# Supplementary Note: Sequence edits to a nanobody against a zinc transport system ATP-binding protein

Target, zinc transport system ATP-binding protein from Thermodesulfobacteriota: MTDVAQLTLLEITDLSVTLRGNRILDAINLQVRKGHIHALTGPNGAGKTTLMRSVMGGMPHQGTIRFLFRENCRIGYVPQFLEFDHSVPITVFDFLFLMLKNVPVFLGRRRAMRARITEILSATNCAHLIDRCVGQLSGGEFRRVLLAQALEPKPELLLLDEPASNIDEVGIRQFEEMLVSLRDTYGITILMVSHSMDMITRVADQVTAINRSIFYDGKPDGLTHSDLLQQYKFLG

Starting nanobody, numbered sequentially along the chain: EVQLVESGGGQVETGGSLRLSCQASGSTSSIFSMAWFRQRPGKEREFVATIFISNGAATYGSSVKGRFTISRDNAKSTVYLQMNSLKPEDTAVYYCYANLNRTESWGQGTQVTVSS

Predicted structure:
């Protein structure tokens, strides 16, 4: 009994957002399916971050946003920018331990947390970094560590805002493989904002392109370079 | 696998109307959304309209908004494009598109010609 409607995790209908007199989003109709990597793309200033914030419930809006979750569904979020003082001499272990603040600090509990943190880091292929100082991480390594913290507790929907920014050429393929593993091994649904069409083509199951309103929704292969470039130049 | 068959194309004068149909067959219960794209002479393919099968919500390209209406008949696995107030700029091959969970299908296209 497989019904396409039963596979939808997030349903957005006629979503419009106006901030200080400026229409930021105009009648967005979007559905995110369970088990997909769903990319949002479009020019800078097109409303991608506003859409992301609307999904999290932080924006006044017109239209509806429906989550077709079980009662205790969780949303994980990794923002584009996280202010962190890289000069602080803490390890990856310490960083995650602090971010997971609901665990009392005991010597025995610290060892149990190490095993749990190692497992969490394995989901993003960075368990080997557990004792490394955070300030020594590459941009790609740090992004994977940040992603790991968003996986505890395991989310049903993971929201990623420009997750490939600050990842160099060497690290980008490892990051893409990790996203695929989160979808395939961990069953996580991912909604990500990205301007990297190469990454979208390699990993995304669906792409929605917006410039205040949708101008493409479908598989990555159907989104043409010309359509994207026309919209990007208009905002430039 | 899903197969798509378009119909309803043809010639019409400026200001006229046409209704395109796209009938899906095969594994149609797996279709997430259906859309129309068009390719004008010498141009790349462009988005025209999309409709979600589950709730009928639709989105339109800016050049056709207000003139074109996409609709569905889920019982017949068919999507329609009602094209009103046609202009010579609407002359194109119109392609039906079906978005499935892991794959997609495209129709072979139907020619719409709008004479001045």

Structures and outcomes alike were computed, not measured: the effect of each sequence change was inferred from how a structure prediction model rated the interface.

## 1. Ser54 to Ala

Round 1 tested Ser54 to Ala in the binder's CDR2. On a quick pass, the edit was predicted to hurt binding badly, and the starting sequence remained the working design. Ser54 had rested against target Ala5 and hydrogen-bonded to target Gln31. With Ala54 the model no longer placed the binder confidently. Alanine is similarly small but has no hydroxyl, so the lost hydrogen bond is a likely reason.

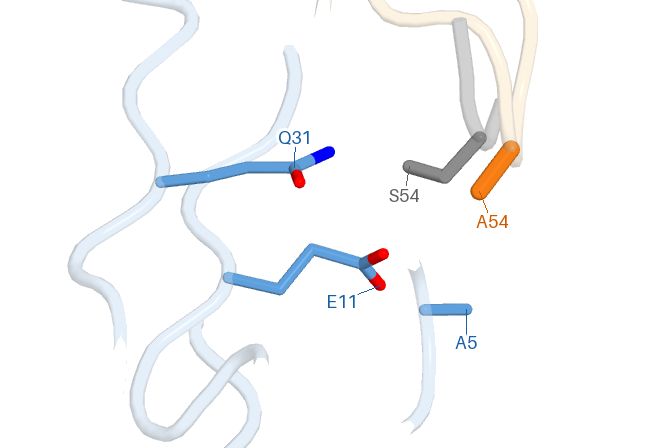
Ser54 to Ala near target residues Ala5, Glu11 and Gln31, with the old side chain in gray, the new one in orange and the target's residues in blue. Here and below, any dashes link polar atoms that lie close in one sampled model; some don't hold up in repeat predictions, and the text doesn't count them.

## 2. Phe32 to His and Ser33 to Tyr

Round 2 made two CDR1 edits, Phe32 to His and Ser33 to Tyr. Against the working design, the variant was modelled to bind far weaker, and it was dropped. Phe32 had packed against target Val4, Gln31 and Arg33, while Ser33 had no steady partner. Neither new side chain was given a reliable position. Histidine is smaller and more polar than phenylalanine, which may have weakened the packing, but the two edits cannot be separated.

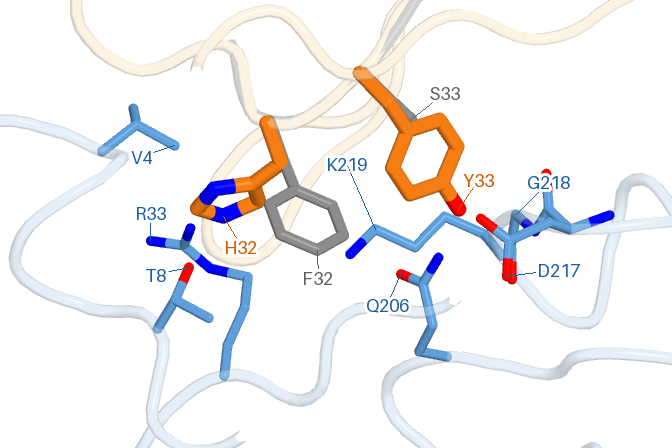
Phe32 to His and Ser33 to Tyr, laid onto the earlier design's pose, with target residues Val4, Thr8, Arg33, Gln206, Asp217, Gly218 and Lys219.

## 3. Phe32 to Tyr and Glu104 to Pro

Round 3 combined Phe32 to Tyr in CDR1 with Glu104 to Pro in CDR3. Once both were considered, binding was expected to decrease sharply relative to the working design, which stayed unchanged. Phe32 had its packing on Val4, Gln31 and Arg33 of the target, and Glu104 lay against target Lys219. The variant's binding pose was too uncertain to show what replaced these contacts. Proline restricts the backbone and carries no charge, so it may have disturbed CDR3, though this round alone could not assign the loss.

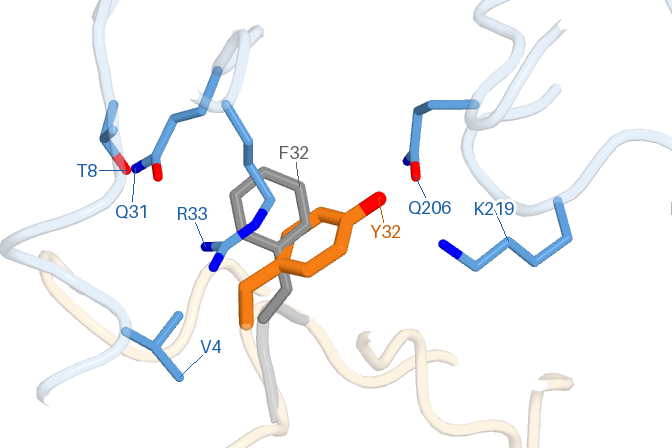
Phe32 to Tyr, laid onto the earlier design's pose, with target residues Val4, Thr8, Gln31, Arg33, Gln206 and Lys219.

## 4. Phe32 to Leu and Thr59 to Arg

Round 4 paired Phe32 to Leu in CDR1 with Thr59 to Arg in CDR2. A quick pass predicted serious harm to binding, so neither edit was kept. Thr59 had packed on target Ile214, and Phe32 on the Val4, Gln31 and Arg33 patch. No dependable pose emerged for the variant. Leucine lacks an aromatic ring, and arginine brings bulk and charge to a hydrophobic neighbor; either change could have contributed.

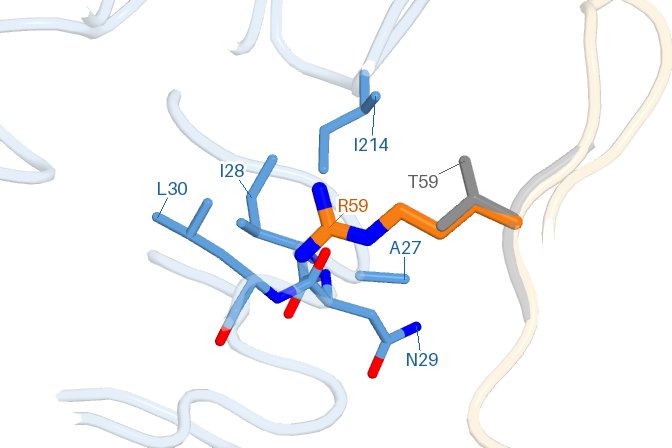
Thr59 to Arg, laid onto the earlier design's pose, with target residues Ala27, Ile28, Asn29, Leu30 and Ile214.

## 5. Tyr97 to Gly

Round 5 changed a single CDR3 residue, Tyr97 to Gly. Compared with the working design, this variant was computed to bind far weaker, and Tyr97 was retained. The tyrosine side chain had hydrogen-bonded to the backbone of target Lys219. Glycine has no side chain with which to do so, a plausible reason why the model lost confidence in the complex.

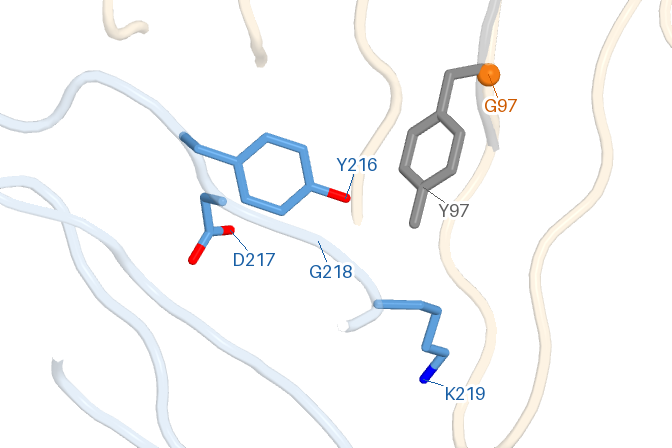
Tyr97 to Gly, laid onto the earlier design's pose, with target residues Tyr216, Asp217, Gly218 and Lys219.

## 6. Ile31 to Phe and Asn99 to Thr

Round 6 joined Ile31 to Phe in CDR1 with Asn99 to Thr in CDR3. With both in place, binding was expected to fall far below that of the working design, which was left as it was. Ile31 had only grazed target Val4, whereas Asn99 had hydrogen-bonded to target Gln206 and Lys219. The variant had no trustworthy pose. Threonine lacks asparagine's amide, so those bonds may have been hard to replace, but the larger Phe31 could also have been at fault.

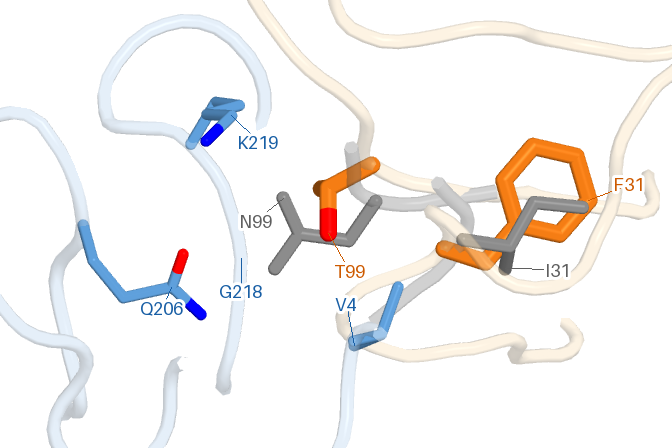
Asn99 to Thr and Ile31 to Phe, laid onto the earlier design's pose, with target residues Val4, Gln206, Gly218 and Lys219.

## 7. Ala58 to Gln and Thr59 to Leu

Round 7 edited neighboring CDR2 residues, Ala58 to Gln and Thr59 to Leu. The quick reading was a prediction of much poorer binding, and both edits were discarded. Ala58 had hydrogen-bonded through its backbone to target Asn29, and Thr59 had packed on target Ile214. Neither contact could be traced confidently afterwards. Both replacements are larger, so crowding is a possible cause.

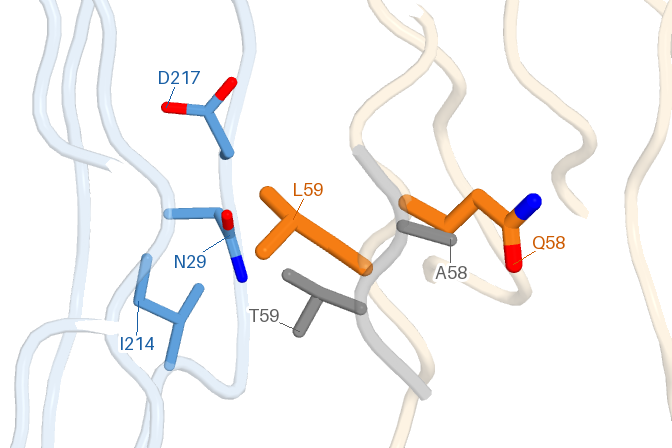
Thr59 to Leu and Ala58 to Gln, with target residues Asn29, Ile214 and Asp217.

## 8. Phe32 to Tyr and Thr103 to Ser

Round 8 combined Phe32 to Tyr in CDR1 with Thr103 to Ser in CDR3. Set against the working design, the variant was predicted to bind tighter, and both edits were carried forward. Tyr32 kept the packing on target Val4 and Arg33, gave up that on Gln31, and hydrogen-bonded to target Gln206. Residue 103 stayed at the edge of Lys219, and the binder's Phe47 newly packed on target Tyr216. Tyrosine's ring and hydroxyl together may explain the gain, although Ser103 was not tested separately. The result also casts suspicion on Pro104 for the loss in round 3.

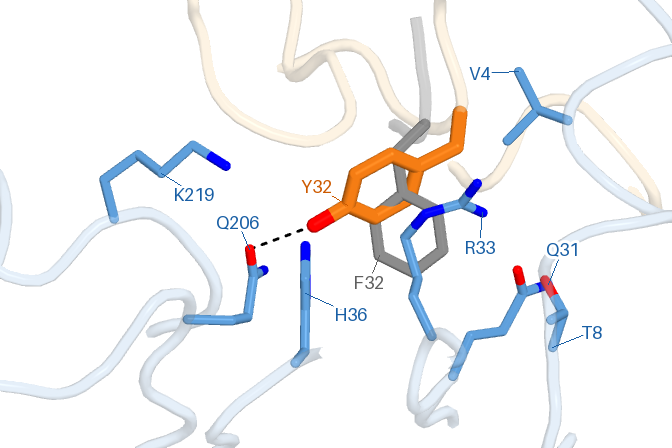
Phe32 to Tyr, with target residues Val4, Thr8, Gln31, Arg33, His36, Gln206 and Lys219.

## 9. Ser54 to His and Asn55 to Val

Round 9 altered two CDR2 residues, Ser54 to His and Asn55 to Val. Given these edits, binding was expected to drop steeply relative to the working design, so Ser54 and Asn55 stayed. Ser54 had hydrogen-bonded to target Gln31, and Asn55 had sat loosely near Glu11, Thr13 and Gln31. The variant could not be placed with confidence. Histidine is much bulkier than serine, and valine cannot offer a side-chain hydrogen bond; either may have mattered.

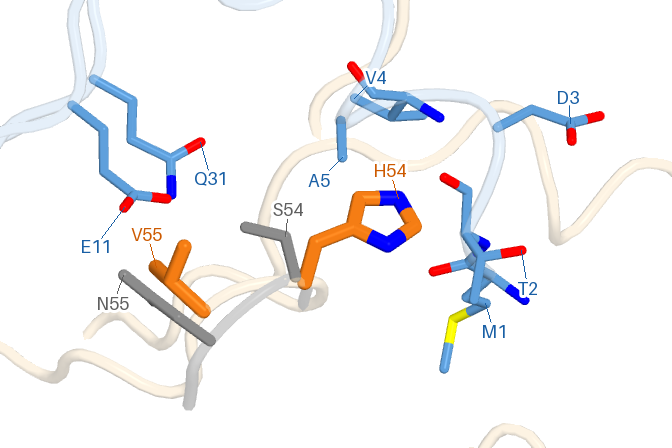
Ser54 to His and Asn55 to Val, laid onto the earlier design's pose, with target residues Met1, Thr2, Asp3, Val4, Ala5, Glu11 and Gln31.

## 10. Asn101 to Asp

Round 10 made one CDR3 edit, Asn101 to Asp. At a quick pass it was predicted to help binding, and Asp101 joined the working design. The asparagine side chain had hydrogen-bonded to target Arg33 and His36; aspartate instead formed a salt bridge with Arg33. The backbone of residue 101 kept its hydrogen bonds to His36 and Lys219. Opposite charges meeting at Arg33 offer a reasonable explanation.

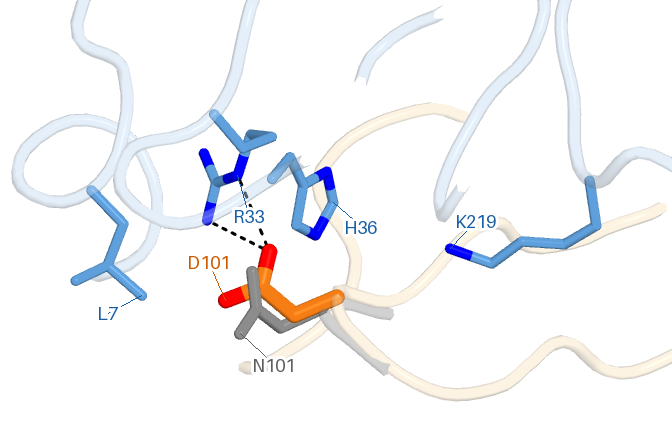
Asn101 to Asp, with target residues Leu7, Arg33, His36 and Lys219.

## 11. Tyr32 to Ser and Ala57 to Leu

Round 11 paired Tyr32 to Ser in CDR1 with Ala57 to Leu in CDR2. Beside the working design, the variant was modelled as a far weaker binder, and it was rejected. Ser32 hydrogen-bonded to target Arg33 but lost the packing on Val4 and Arg33 and the bond to Gln206. Leu57 kept Asn29 and added Thr13. Extra contacts from Asp101 and Arg102 did not compensate. Loss of the aromatic ring is a likely factor, though Leu57 may share the blame.

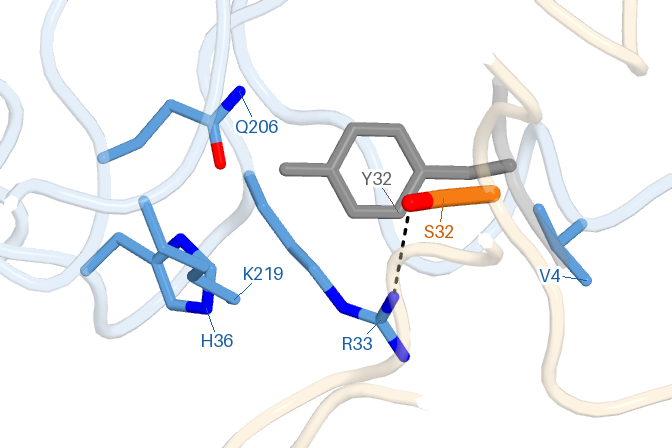
Tyr32 to Ser, with target residues Val4, Arg33, His36, Gln206 and Lys219.

## 12. Ser29 to Tyr

Round 12 tested Ser29 to Tyr in CDR1. With this edit, binding was expected to stay about level with the working design, which was not changed. Ser29 had lain at the fringe of target Met1 and Val4; Tyr29 lay just as loosely near Thr2 and Asp3. The binder's Asn74 and Ser77 gained hydrogen bonds to the backbone of Met1, yet no clear benefit was predicted. The site appears peripheral.

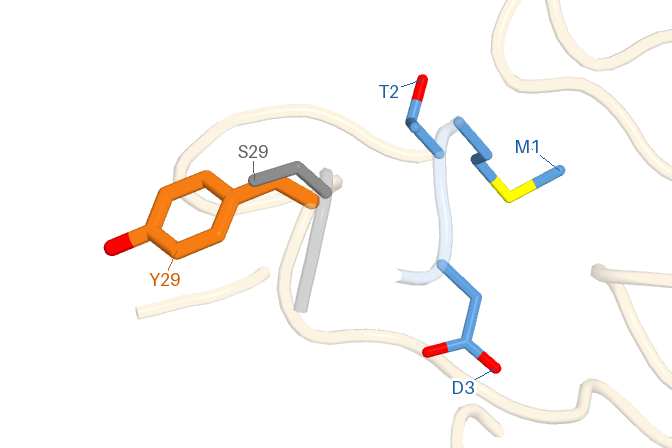
Ser29 to Tyr, with target residues Met1, Thr2 and Asp3.

## 13. Ile53 to Phe and Ser103 to Gly

Round 13 combined Ile53 to Phe in CDR2 with Ser103 to Gly in CDR3. The quick verdict was a prediction of severely reduced binding, and both edits were abandoned. Ile53 had packed on target Met1, but Phe53 found no steady partner. Gly103 remained only marginally near Lys219. Elsewhere, Glu44 lost its bond to the Ser226 backbone, Phe52 its packing on Leu30, and Asp101 its backbone bond to Lys219. The larger Phe53 may have fitted poorly, but Gly103 cannot be cleared.

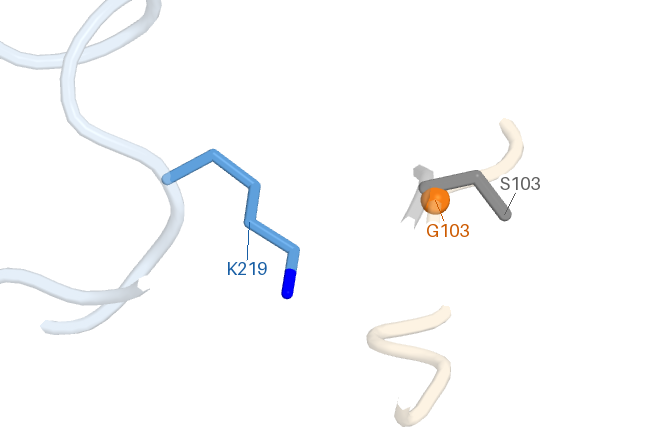
Ser103 to Gly, with target residue Lys219.

## 14. Ser30 to Leu and Glu104 to Ala

Round 14 joined Ser30 to Leu in CDR1 with Glu104 to Ala in CDR3. Measured against the working design in the model, the variant was predicted to bind tighter, and both edits were adopted. Leu30, like Ser30, only skirted target Val4. Ala104 gave up most of Glu104's packing on Lys219, and Asn99 lost its hydrogen bond to Gln206. These contacts do not explain the gain, nor which edit produced it.

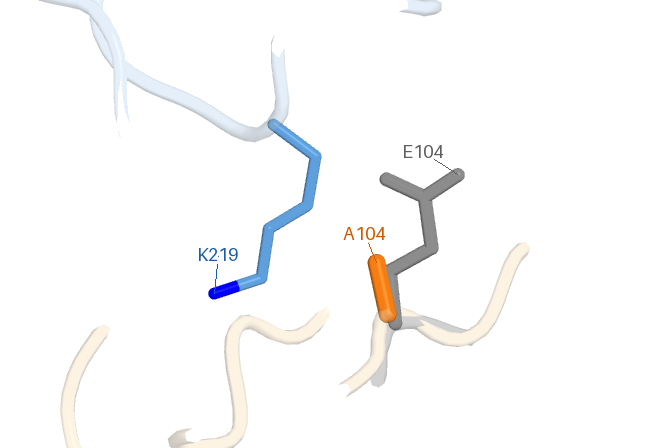
Glu104 to Ala, with target residue Lys219.

## 15. Tyr32 to Trp and Ser54 to Lys

Round 15 paired Tyr32 to Trp in CDR1 with Ser54 to Lys in CDR2. Once these were considered, binding was expected to decrease plainly relative to the working design, which was kept. Trp32 packed on target Gln31 and Arg33 but lost Tyr32's hydrogen bond to Gln206, which Asn99 took up instead. Lys54 gave up Ala5 and Gln31 and merely neared Leu68. Lysine's length and charge probably suited the serine's place poorly, though Trp32 may also have contributed.

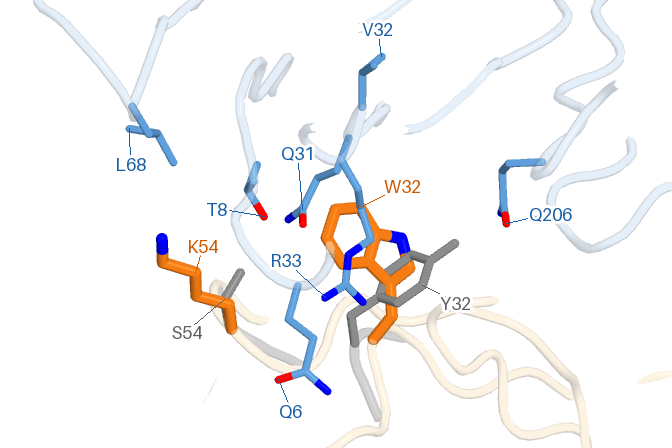
Tyr32 to Trp and Ser54 to Lys, with target residues Gln6, Thr8, Gln31, Val32, Arg33, Leu68 and Gln206.

## 16. Thr59 to Ser and Asp101 to Asn

Round 16 combined Thr59 to Ser in CDR2 with Asp101 to Asn in CDR3. The pair looked roughly neutral for predicted binding, and the working design was retained. Ser59 still packed on target Ile214. Asn101 exchanged the salt bridge for hydrogen bonds to Arg33 and His36, with its backbone bonds intact, while Glu44 lost its packing on Ser226. Similar polar contacts may account for the small difference, although opposing effects of the two edits could also have cancelled.

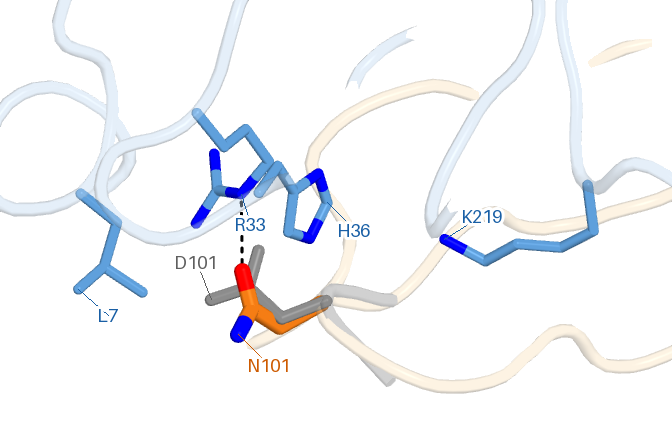
Asp101 to Asn, with target residues Leu7, Arg33, His36 and Lys219.

## The final design

The best design overall was the one adopted in round 14, carrying Leu30, Tyr32, Asp101, Ser103 and Ala104. It was predicted to bind far better than the starting nanobody, with a confidently modelled interface.

Final nanobody: EVQLVESGGGQVETGGSLRLSCQASGSTSLIYSMAWFRQRPGKEREFVATIFISNGAATYGSSVKGRFTISRDNAKSTVYLQMNSLKPEDTAVYYCYANLDRSASWGQGTQVTVSS

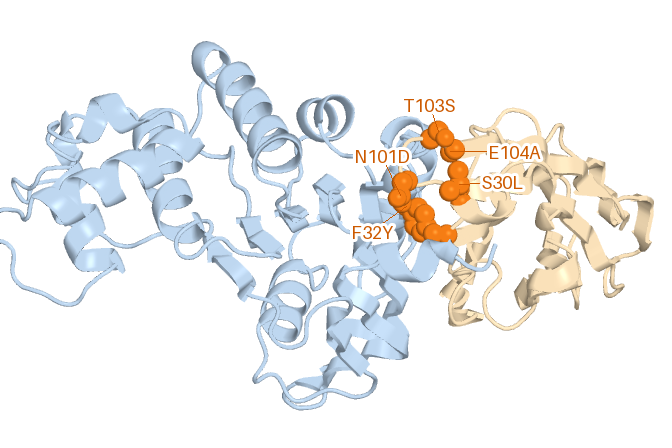
The whole final complex, with the target in pale blue, the binder in pale orange and the side chains that differ from the start as orange spheres.

## What this target wants from a binder

The predictions favor a small, polar serine at binder position 54, where it meets target Ala5 and Gln31. Alanine alone was costly there, and histidine and lysine each appeared in losing pairs. At position 32 they favor tyrosine, which can pack on Arg33 and hydrogen-bond to Gln206; histidine, leucine, serine and tryptophan all fell short, though always alongside another edit.

In CDR3, Tyr97 should stay for its bond to the Lys219 backbone, since glycine alone was predicted to be very harmful. Position 101 calls for a side chain that can engage Arg33. Aspartate beat asparagine when tested alone, but the later reversal, made together with Ser59, came out level, so that preference is modest. Position 104 tolerated alanine in a winning pair, while proline is best avoided.

Along CDR2, the small residues Ala57, Ala58 and Thr59 face target Asn29 and Ile214. Larger replacements there accompanied large predicted losses, whereas serine at 59 was tolerated in a level pair. Keeping Ile53 against Met1 and Asn55 near Glu11 is also the safer choice, although neither was tested alone. Position 29 seems to matter little, and the benefit of Leu30 remains unproven because it arrived with Ala104.